# Side-chain changes in a nanobody against a Cohnella DUF2508 protein

The target was a DUF2508 domain-containing protein from Cohnella.

Target sequence, possibly a single domain: MPGKSERDQTAAKMAEIERLTDQIREAERECAVANYRFQMAVGADEVDYAIFAMEAAEKKLSMLLKKAKQLWNAHHEAHEENREVGP

Starting nanobody, numbered sequentially rather than by an antibody scheme: EVQLQASGGGFVQPGGSLRLSCAASGRTSSIFGVGWFRQAPGKEREFVSAILTGRSGTTYYADSVKGRFTISRDNSKNTVYLQMNSLRAEDTATYYCAPGVALLGLLSGRSDDYWGQGTQVTVSS

Structure prediction before any mutation:
């Protein structure tokens, strides 16, 4: 059974998960804005800026989702490698 | 009204292959990350794979499927695919697709709103 210290650590983990969720949703909005800028770009300078902005927003989203996967891996590492490998 | 709908499940022998599809329906919004998840009877839902659907196309895999499953996308059809090769009995599950952020919902226990209908994959001899 989880103890009180484990429940306190669970609350901190939930706060981190909520913060990361908010960051991912913001990065998704940034990607949408960048995509719209690309669709509306006219002329070489606007196109170049739009491509740069789009790549930056997508990289941010990629980094945040990588962190989410790392949290998943840490949470389930023992179960996936030691218990879920059956006959 | 926008939903991610999983399809393409079926029955297959061990070692076989299937390709699942995840199509957006209804009023389409920009979706920049799509994930596959699965749940076997009596087990918790787990992460399988994810893809960013923007220009990068970066992919992620759970260790248990890496090398056997391949996620891909066709943005012109608003569809993400999961090619499952070298299937094993332990891959038997209902498969769901959802926004990539649903991974965090699983960790927090706040994921009920992400799941649509799944598609059944059964691997048996």
């Amino acid at each position: 059974m989880p103890g009180k210290s484990e429940r306190d650590q669970t609350a901190a983990k939930m706060a981190e998960i909520e913060r990361l969720t908010d960051q991912i949703r913001e990065a998704e909005r940034e990607c949408a804005v960048a995509n719209y800028r690309f669709q509306m770009a006219v002329g070489a300078d606007e196109v170049d800026y739009a491509i740069f902005a789009m790549e930056a927003a997508e990289k941010k989203l990629s980094m945040l989702l990588k962190k989410a996967k790392q949290l998943w891996n840490a949470h389930h590492e023992a179960h996936e490698e030691n218990r879920e490998v059956g006959p | 009204e926008v939903q991610l709908q999983a399809s393409g499940g079926g029955f297959v022998q061990p070692g076989g292959s299937l390709r699942l599809s995840c199509a957006a329906s209804g009023r389409t919004s920009s979706i920049f990350g799509v994930g596959w998840f699965r749940q076997a009877p009596g087990k918790e839902r787990e992460f399988v794979s994810a893809i960013l659907t923007g220009r990068s196309g970066t992919t992620y895999y759970a260790d248990s499927v890496k090398g056997r499953f391949t996620i891909s996308r066709d943005n012109s059809k608003n569809t993400v695919y999961l090619q499952m090769n070298s299937l094993r009995a332990e891959d038997t599950a209902t498969y769901y697709c959802a926004p990539g952020v649903a991974l965090l919902g699983l960790l927090s226990g706040r994921s009920d709103d992400y799941w649509g209908q799944g598609t059944q994959v059964t691997v048996s001899s």

All structures were computed, and every binding outcome comes from assessing those predicted interfaces, not from measurement.

Mutant 1. L52Y+L104Y was predicted to bind far worse than the starting design. The nanobody's Leu52, in CDR2, had rested against target Leu61, Ser62 and Leu65, while Leu104, in CDR3, had lain among target Ile17, Leu20, Thr21, Ile24 and Ala68. Tyrosine is bulkier and carries a hydroxyl, which may have suited these largely nonpolar patches poorly. The complex could not be modelled reliably, so the new contacts were unknown.

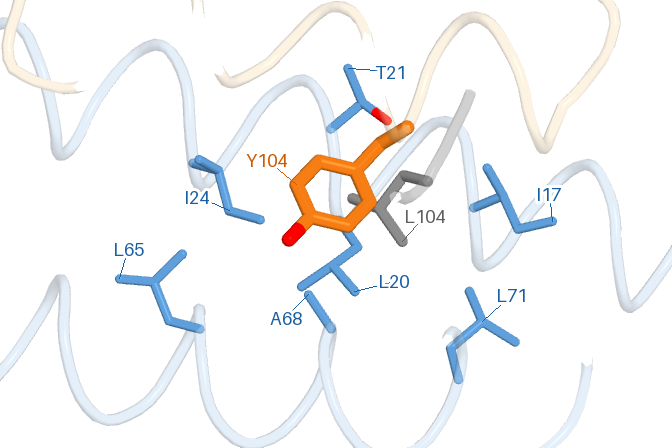
L104Y near target Ile17, Leu20, Ile24 and Ala68, with the old side chain gray, the new one orange and the target's residues blue. Only one of the repeated predictions is pictured each time, with dashes for its possible hydrogen bonds; only those that persist from model to model count as bonds in the text.

Mutant 2. F32E+R55E+S56N+L107A had a strongly negative predicted effect. Phe32, in CDR1, had covered target Glu28, Cys31 and Ala32, and both Arg55 and Ser56 had made backbone hydrogen bonds with target Glu58. No dependable pose emerged, but placing glutamates beside target glutamates plausibly caused repulsion. Alanine also removed most of the CDR3 side chain that had reached target Ile17, Leu71, Trp72 and His75.

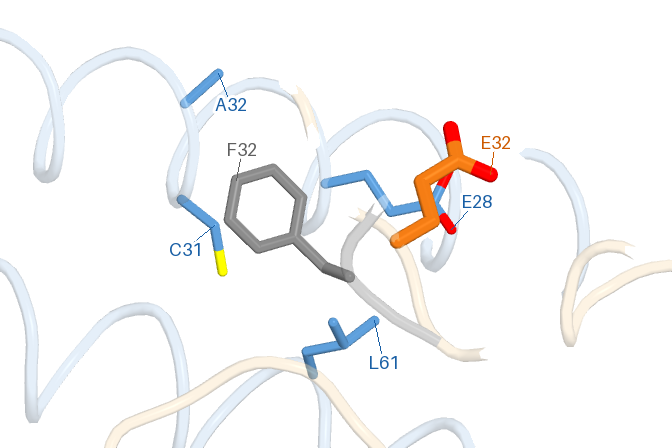
F32E, laid onto the earlier design's pose, with target Glu28, Cys31, Ala32 and Leu61.

Mutant 3. T58S+L106F was predicted to diminish binding sharply. Thr58, in CDR2, had only grazed target Ser62, whereas Leu106, in CDR3, had leaned on target Trp72. Pairing phenylalanine with tryptophan can be favorable, but the ring needs room. The nanobody's placement became uncertain, and the old contacts did not explain so large a loss.

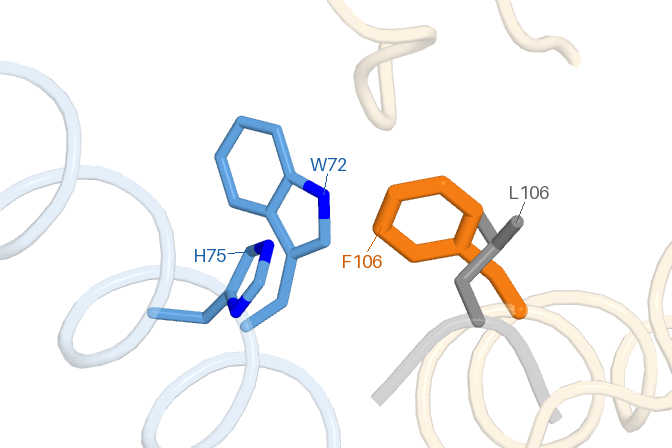
L106F beside target Trp72 and His75.

Mutant 4. With R55K+Y114D, the nanobody was predicted to bind much worse. Arg55 had lain along target Met54 and Glu58, and Tyr114, in CDR3, had hydrogen-bonded to target Arg25. Lysine kept the positive charge and aspartate offered a complement to Arg25, yet no trustworthy complex resulted. Aspartate may have been too short to replace the tyrosine.

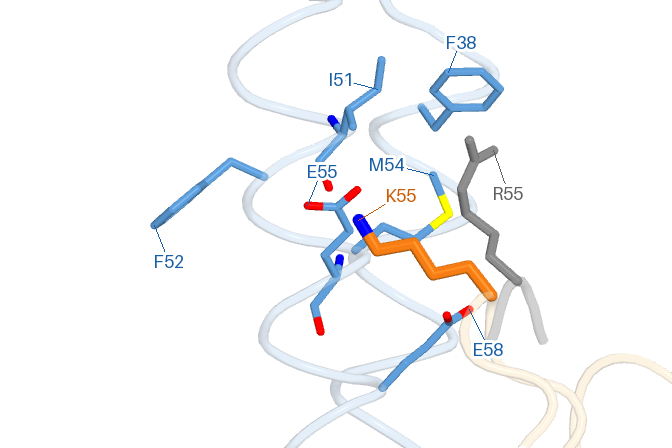
R55K, laid onto the earlier design's pose, near target Ile51, Met54, Glu55 and Glu58.

Mutant 5. For L52K+L104Y+L107G+S108T, the predicted effect was heavily negative. Three interface leucines gave way to a charge, a bulky ring and no side chain at all, while Ser108 had only skimmed target Met14 and Ile17. Disrupted hydrophobic packing was a likely cause, though the pose was too uncertain to confirm it.

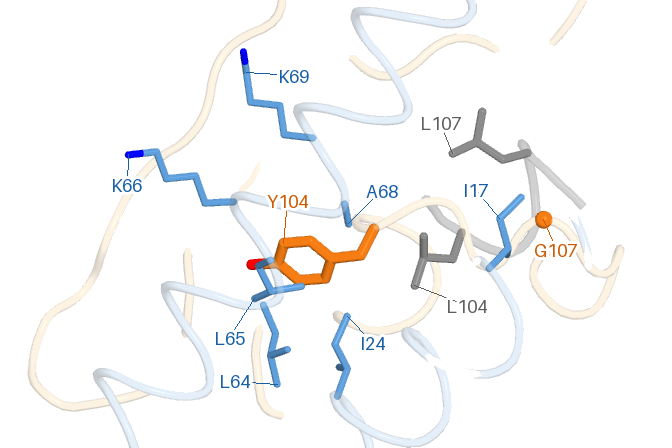
L104Y and L107G, laid onto the earlier design's pose, with target residues including Ile17, Ile24, Leu65 and Ala68.

Mutant 6. S30G+L103I+G105A+L106E was predicted to bind worse. Ser30 and Gly105 had lacked steady target contacts, while Leu103, in CDR3, had sat against target Ala68, Lys69 and Trp72. Isoleucine preserved that nonpolar character, but glutamate at 106 put a charge where leucine had met the tryptophan, perhaps the greater disturbance. This complex also lacked a reliable model.

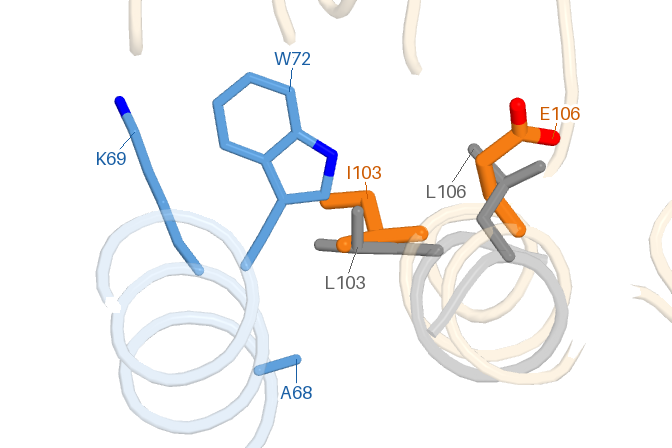
L103I and L106E near target Ala68, Lys69 and Trp72.

Mutant 7. R55Y+L107V was predicted to boost binding greatly. Tyr55 kept the backbone hydrogen bond to target Glu58, and it both lay against and hydrogen-bonded to target Glu55, a pairing that suits a ring tipped with a hydroxyl. The smaller Val107 retained target Ile17, Trp72 and His75 but no longer reached Leu71. The nanobody's Ser56 gained another hydrogen bond to target Glu58, and framework Ala62 met target Trp72 as framework Glu46 left it. Neither substitution was tested alone, and both were carried forward in the new running best.

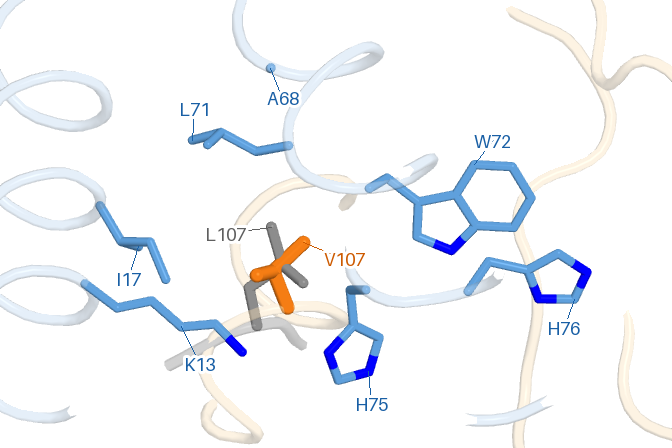
L107V among target Ile17, Leu71, Trp72 and His75.

Mutant 8. G54A+Y55L+S108I+Y114R was predicted to bind far worse than the running best. Leucine could not reproduce Tyr55's hydrogen bond to target Glu55, and arginine at 114 risked repelling target Arg25. The other substitutions added bulk at Gly54, which had brushed target Glu58, and Ser108, which now touched target Ile17. With no credible pose, these explanations remained tentative.

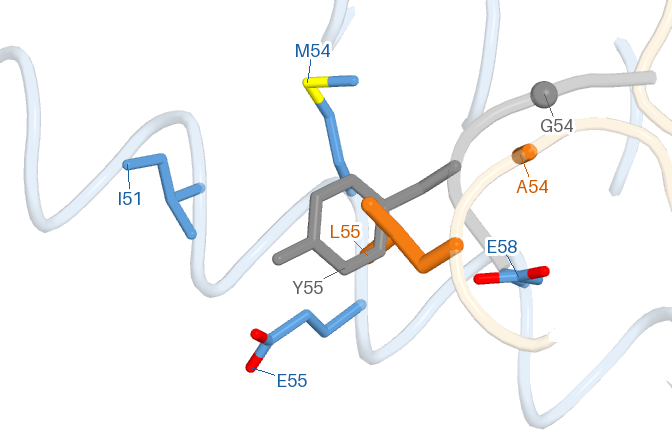
Y55L and G54A with target Ile51, Met54, Glu55 and Glu58.

Mutant 9. The predicted effect of R27Y+S30N+F32Y+V107L was markedly negative. Position 27 stayed clear of the target, and Asn30 reached target Ala32. Tyr32 made a hydrogen bond to target Asn35 but gave up the phenylalanine's contact with Glu28. The restored Leu107 traded target Ile17 for Leu71, while the nanobody's Leu52, Ala62 and Ser108 each lost a contact. The new hydrogen bond apparently did not make up for the lost packing.

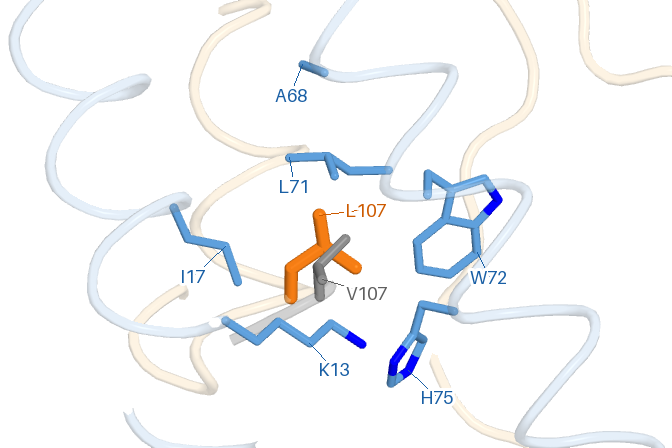
V107L near target Ile17, Leu71, Trp72 and His75.

Mutant 10. L52K+Y55L+G100W+Y114W was predicted to diminish binding substantially. Lys52 formed a salt bridge with target Glu58 while keeping Leu61, Ser62 and Leu65, and Trp100, in CDR3, settled against target Leu65. However, Leu55 lost the hydrogen bond to target Glu55, and Trp114 lost the one to target Arg25. The nanobody's Ser56 also let go of target Glu58, and framework Tyr60 dropped a hydrogen bond to target Ser62. These losses probably outweighed the salt bridge.

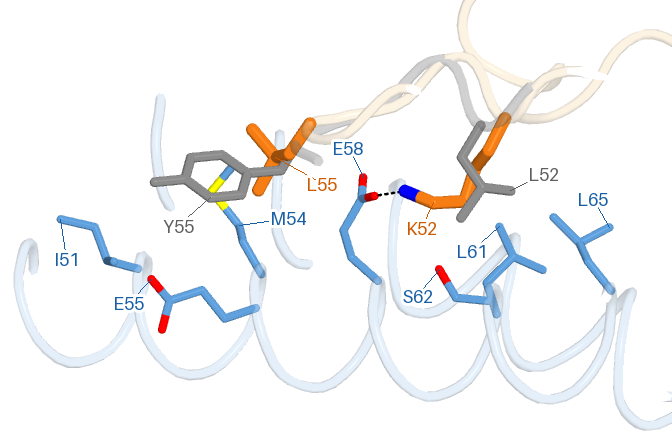
L52K and Y55L near target Met54, Glu55, Glu58, Leu61, Ser62 and Leu65.

Mutant 11. S30G+G54L+T58I+L103I was predicted to bind better. Where Gly54 had hardly reached the target, Leu54 spread across target Cys31, Asn35, Met54 and Glu58, with a backbone hydrogen bond to the last, apparently filling unused space. Ile103 kept the leucine's partners, and Gly30 and Ile58 made only glancing contact. The nanobody's Phe32 and Gly33 gained backbone hydrogen bonds to target Glu28, although Leu52 left target Leu65 and Tyr55 lost its hydrogen bond to target Glu55. All four substitutions entered the running best, their separate contributions unresolved. S30G and L103I had also appeared in mutant 6, a reminder that a failed combination can contain usable parts.

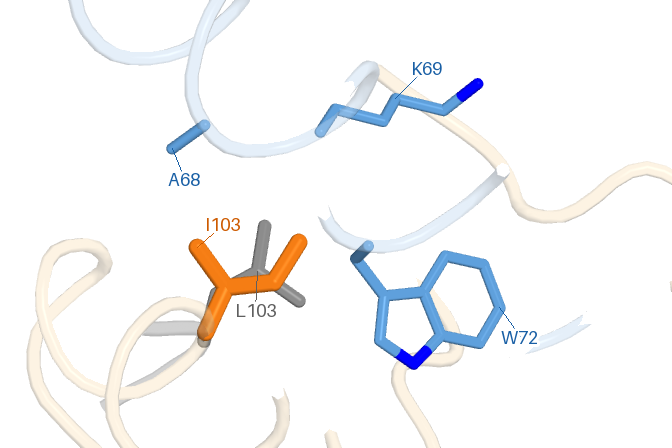
L103I beside target Ala68, Lys69 and Trp72.

Mutant 12. L52F+I103L had a large negative predicted effect. Phe52 touched target Leu65 but abandoned Glu58, Leu61 and Ser62, and Leu103 lost target Lys69. Nearby, the nanobody's Leu54 and Tyr55 parted from target Met54 and Ile51, respectively. The ring may have displaced CDR2, though the reversion at 103 could also have contributed.

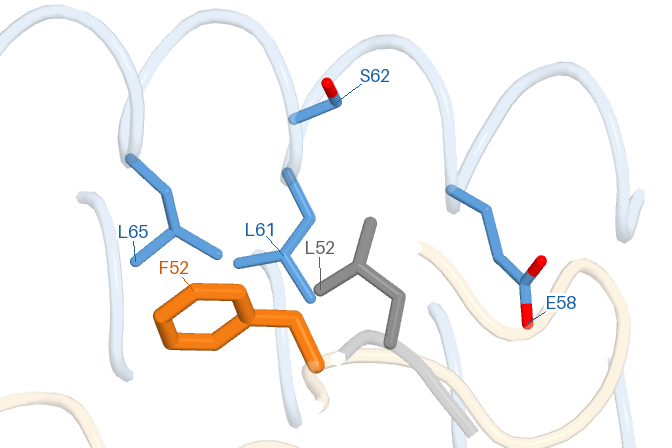
L52F with target Glu58, Leu61, Ser62 and Leu65.

Mutant 13. L54K+S56T+G100L+V107I was predicted to bind much worse. Lys54 kept the backbone hydrogen bond to target Glu58 but none of the leucine's packing, and the nanobody's Phe32 and Gly33 lost their bonds to target Glu28. Thr56 preserved the serine's hydrogen bonds, and Leu100 reached target Leu65. Ile107 matched the valine's partners, which in the running best again included target Leu71. The losses around position 54 and CDR1 seemed the likeliest cause.

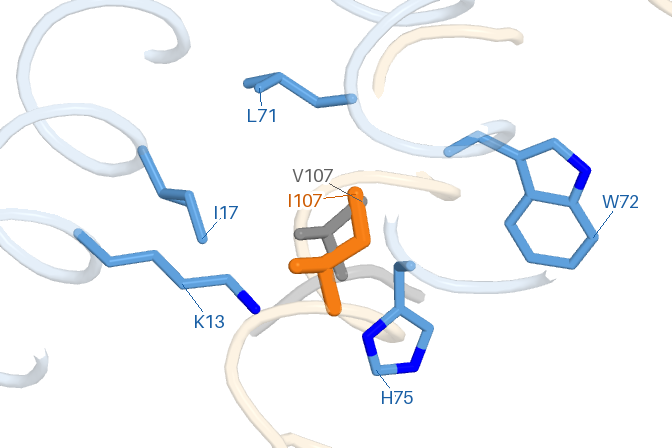
V107I among target Ile17, Leu71, Trp72 and His75.

Mutant 14. G30P+R110F was predicted to diminish binding severely. Pro30 touched target Asn35, while Phe110, in CDR3, lacked even the arginine's faint contact with target Met14. Both CDR1 backbone hydrogen bonds to target Glu28 disappeared, as did framework Phe47's contact with target Trp72. Rigid proline may have prevented a loop shape that glycine allowed.

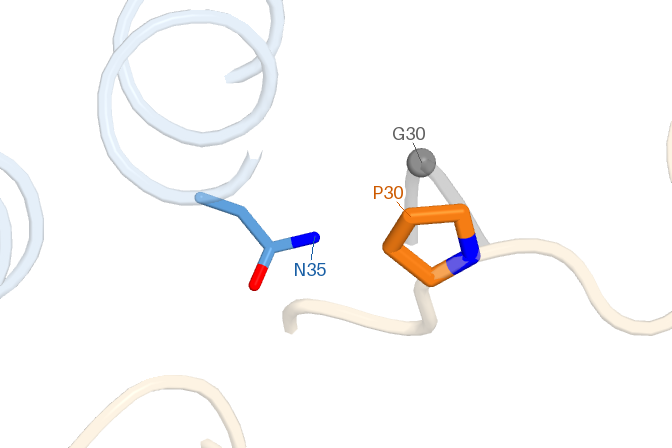
G30P near target Asn35, with the old binder laid onto the new pose.

Mutant 15. For F32I+L52Q, the predicted effect was strongly negative. Ile32 kept target Glu28 and Cys31 and added Leu61, but lost Ala32, Asn35 and the backbone hydrogen bond to Glu28. Gln52 met only target Leu65, and the nanobody's Leu54 slipped off target Met54. Neither replacement seemed to reproduce the fit of the original hydrophobic side chain.

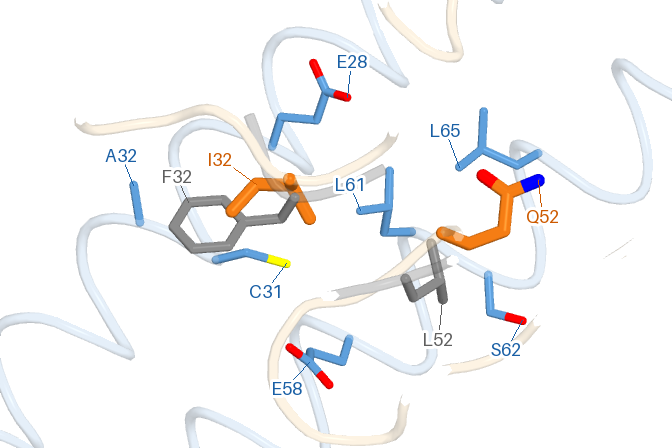
F32I and L52Q near target Glu28, Cys31, Ala32, Glu58, Leu61, Ser62 and Leu65.

Mutant 16. I103N+R110N was predicted to bind far worse. Arg110 had been peripheral, whereas Ile103 had nestled against target Ala68, Lys69 and Trp72. A polar amide probably suited that spot poorly, although the complex was too uncertain to show new contacts.

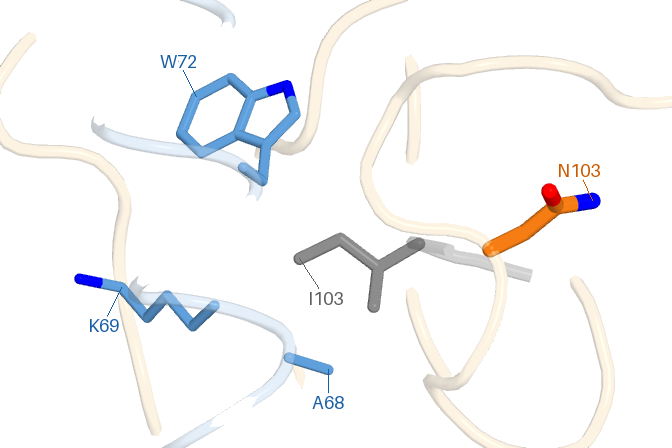
I103N, laid onto the earlier design's pose, with target Ala68, Lys69 and Trp72.

The best design overall was mutant 11, carrying S30G+G54L+R55Y+T58I+L103I+L107V relative to the start. It was predicted to bind far better than the starting nanobody, and its interface was modelled with confidence.

Final sequence: EVQLQASGGGFVQPGGSLRLSCAASGRTSGIFGVGWFRQAPGKEREFVSAILTLYSGITYYADSVKGRFTISRDNSKNTVYLQMNSLRAEDTATYYCAPGVAILGLVSGRSDDYWGQGTQVTVSS

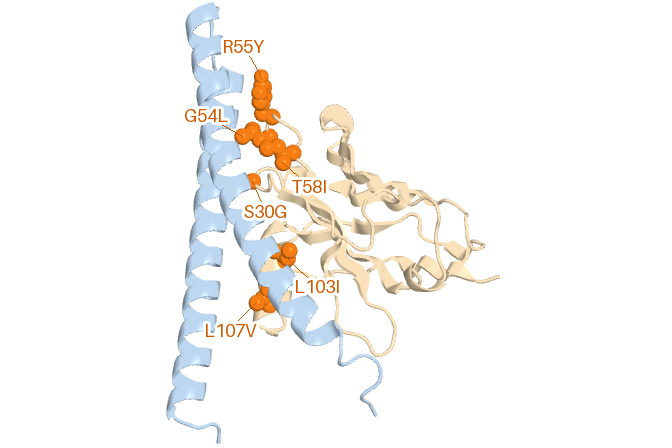
The whole final complex, with the target pale blue, the nanobody pale orange and the side chains that differ from the start as orange spheres.

On this helical target, the predictions favored moderately sized aliphatic side chains in CDR3: Ile103, Leu106 and Val107 around target Trp72, with Val101 and Leu104 near target Thr21. In CDR2, they favored leucines at 52 and 54, tyrosine at 55 and serine at 56, combining nonpolar packing with hydrogen bonds to target Glu58. In CDR1, the preferred arrangement had a flexible Gly30, with Phe32 and Gly33 bonding through their backbones to target Glu28. The nanobody's Tyr60 and Tyr114 supplied hydrogen bonds to target Ser62 and Arg25, and framework Phe47 covered target Lys69 and Trp72.

Because substitutions always came in groups, the warnings are tentative. The predictions disfavored designs with aromatic rings at nanobody positions 52, 104 or 106, charged or polar residues at 32, 52, 54, 103 or 106, proline at 30, very small residues at 107, or any tested replacement for Tyr114. A new salt bridge or hydrogen bond was not enough when established contacts were lost along with it.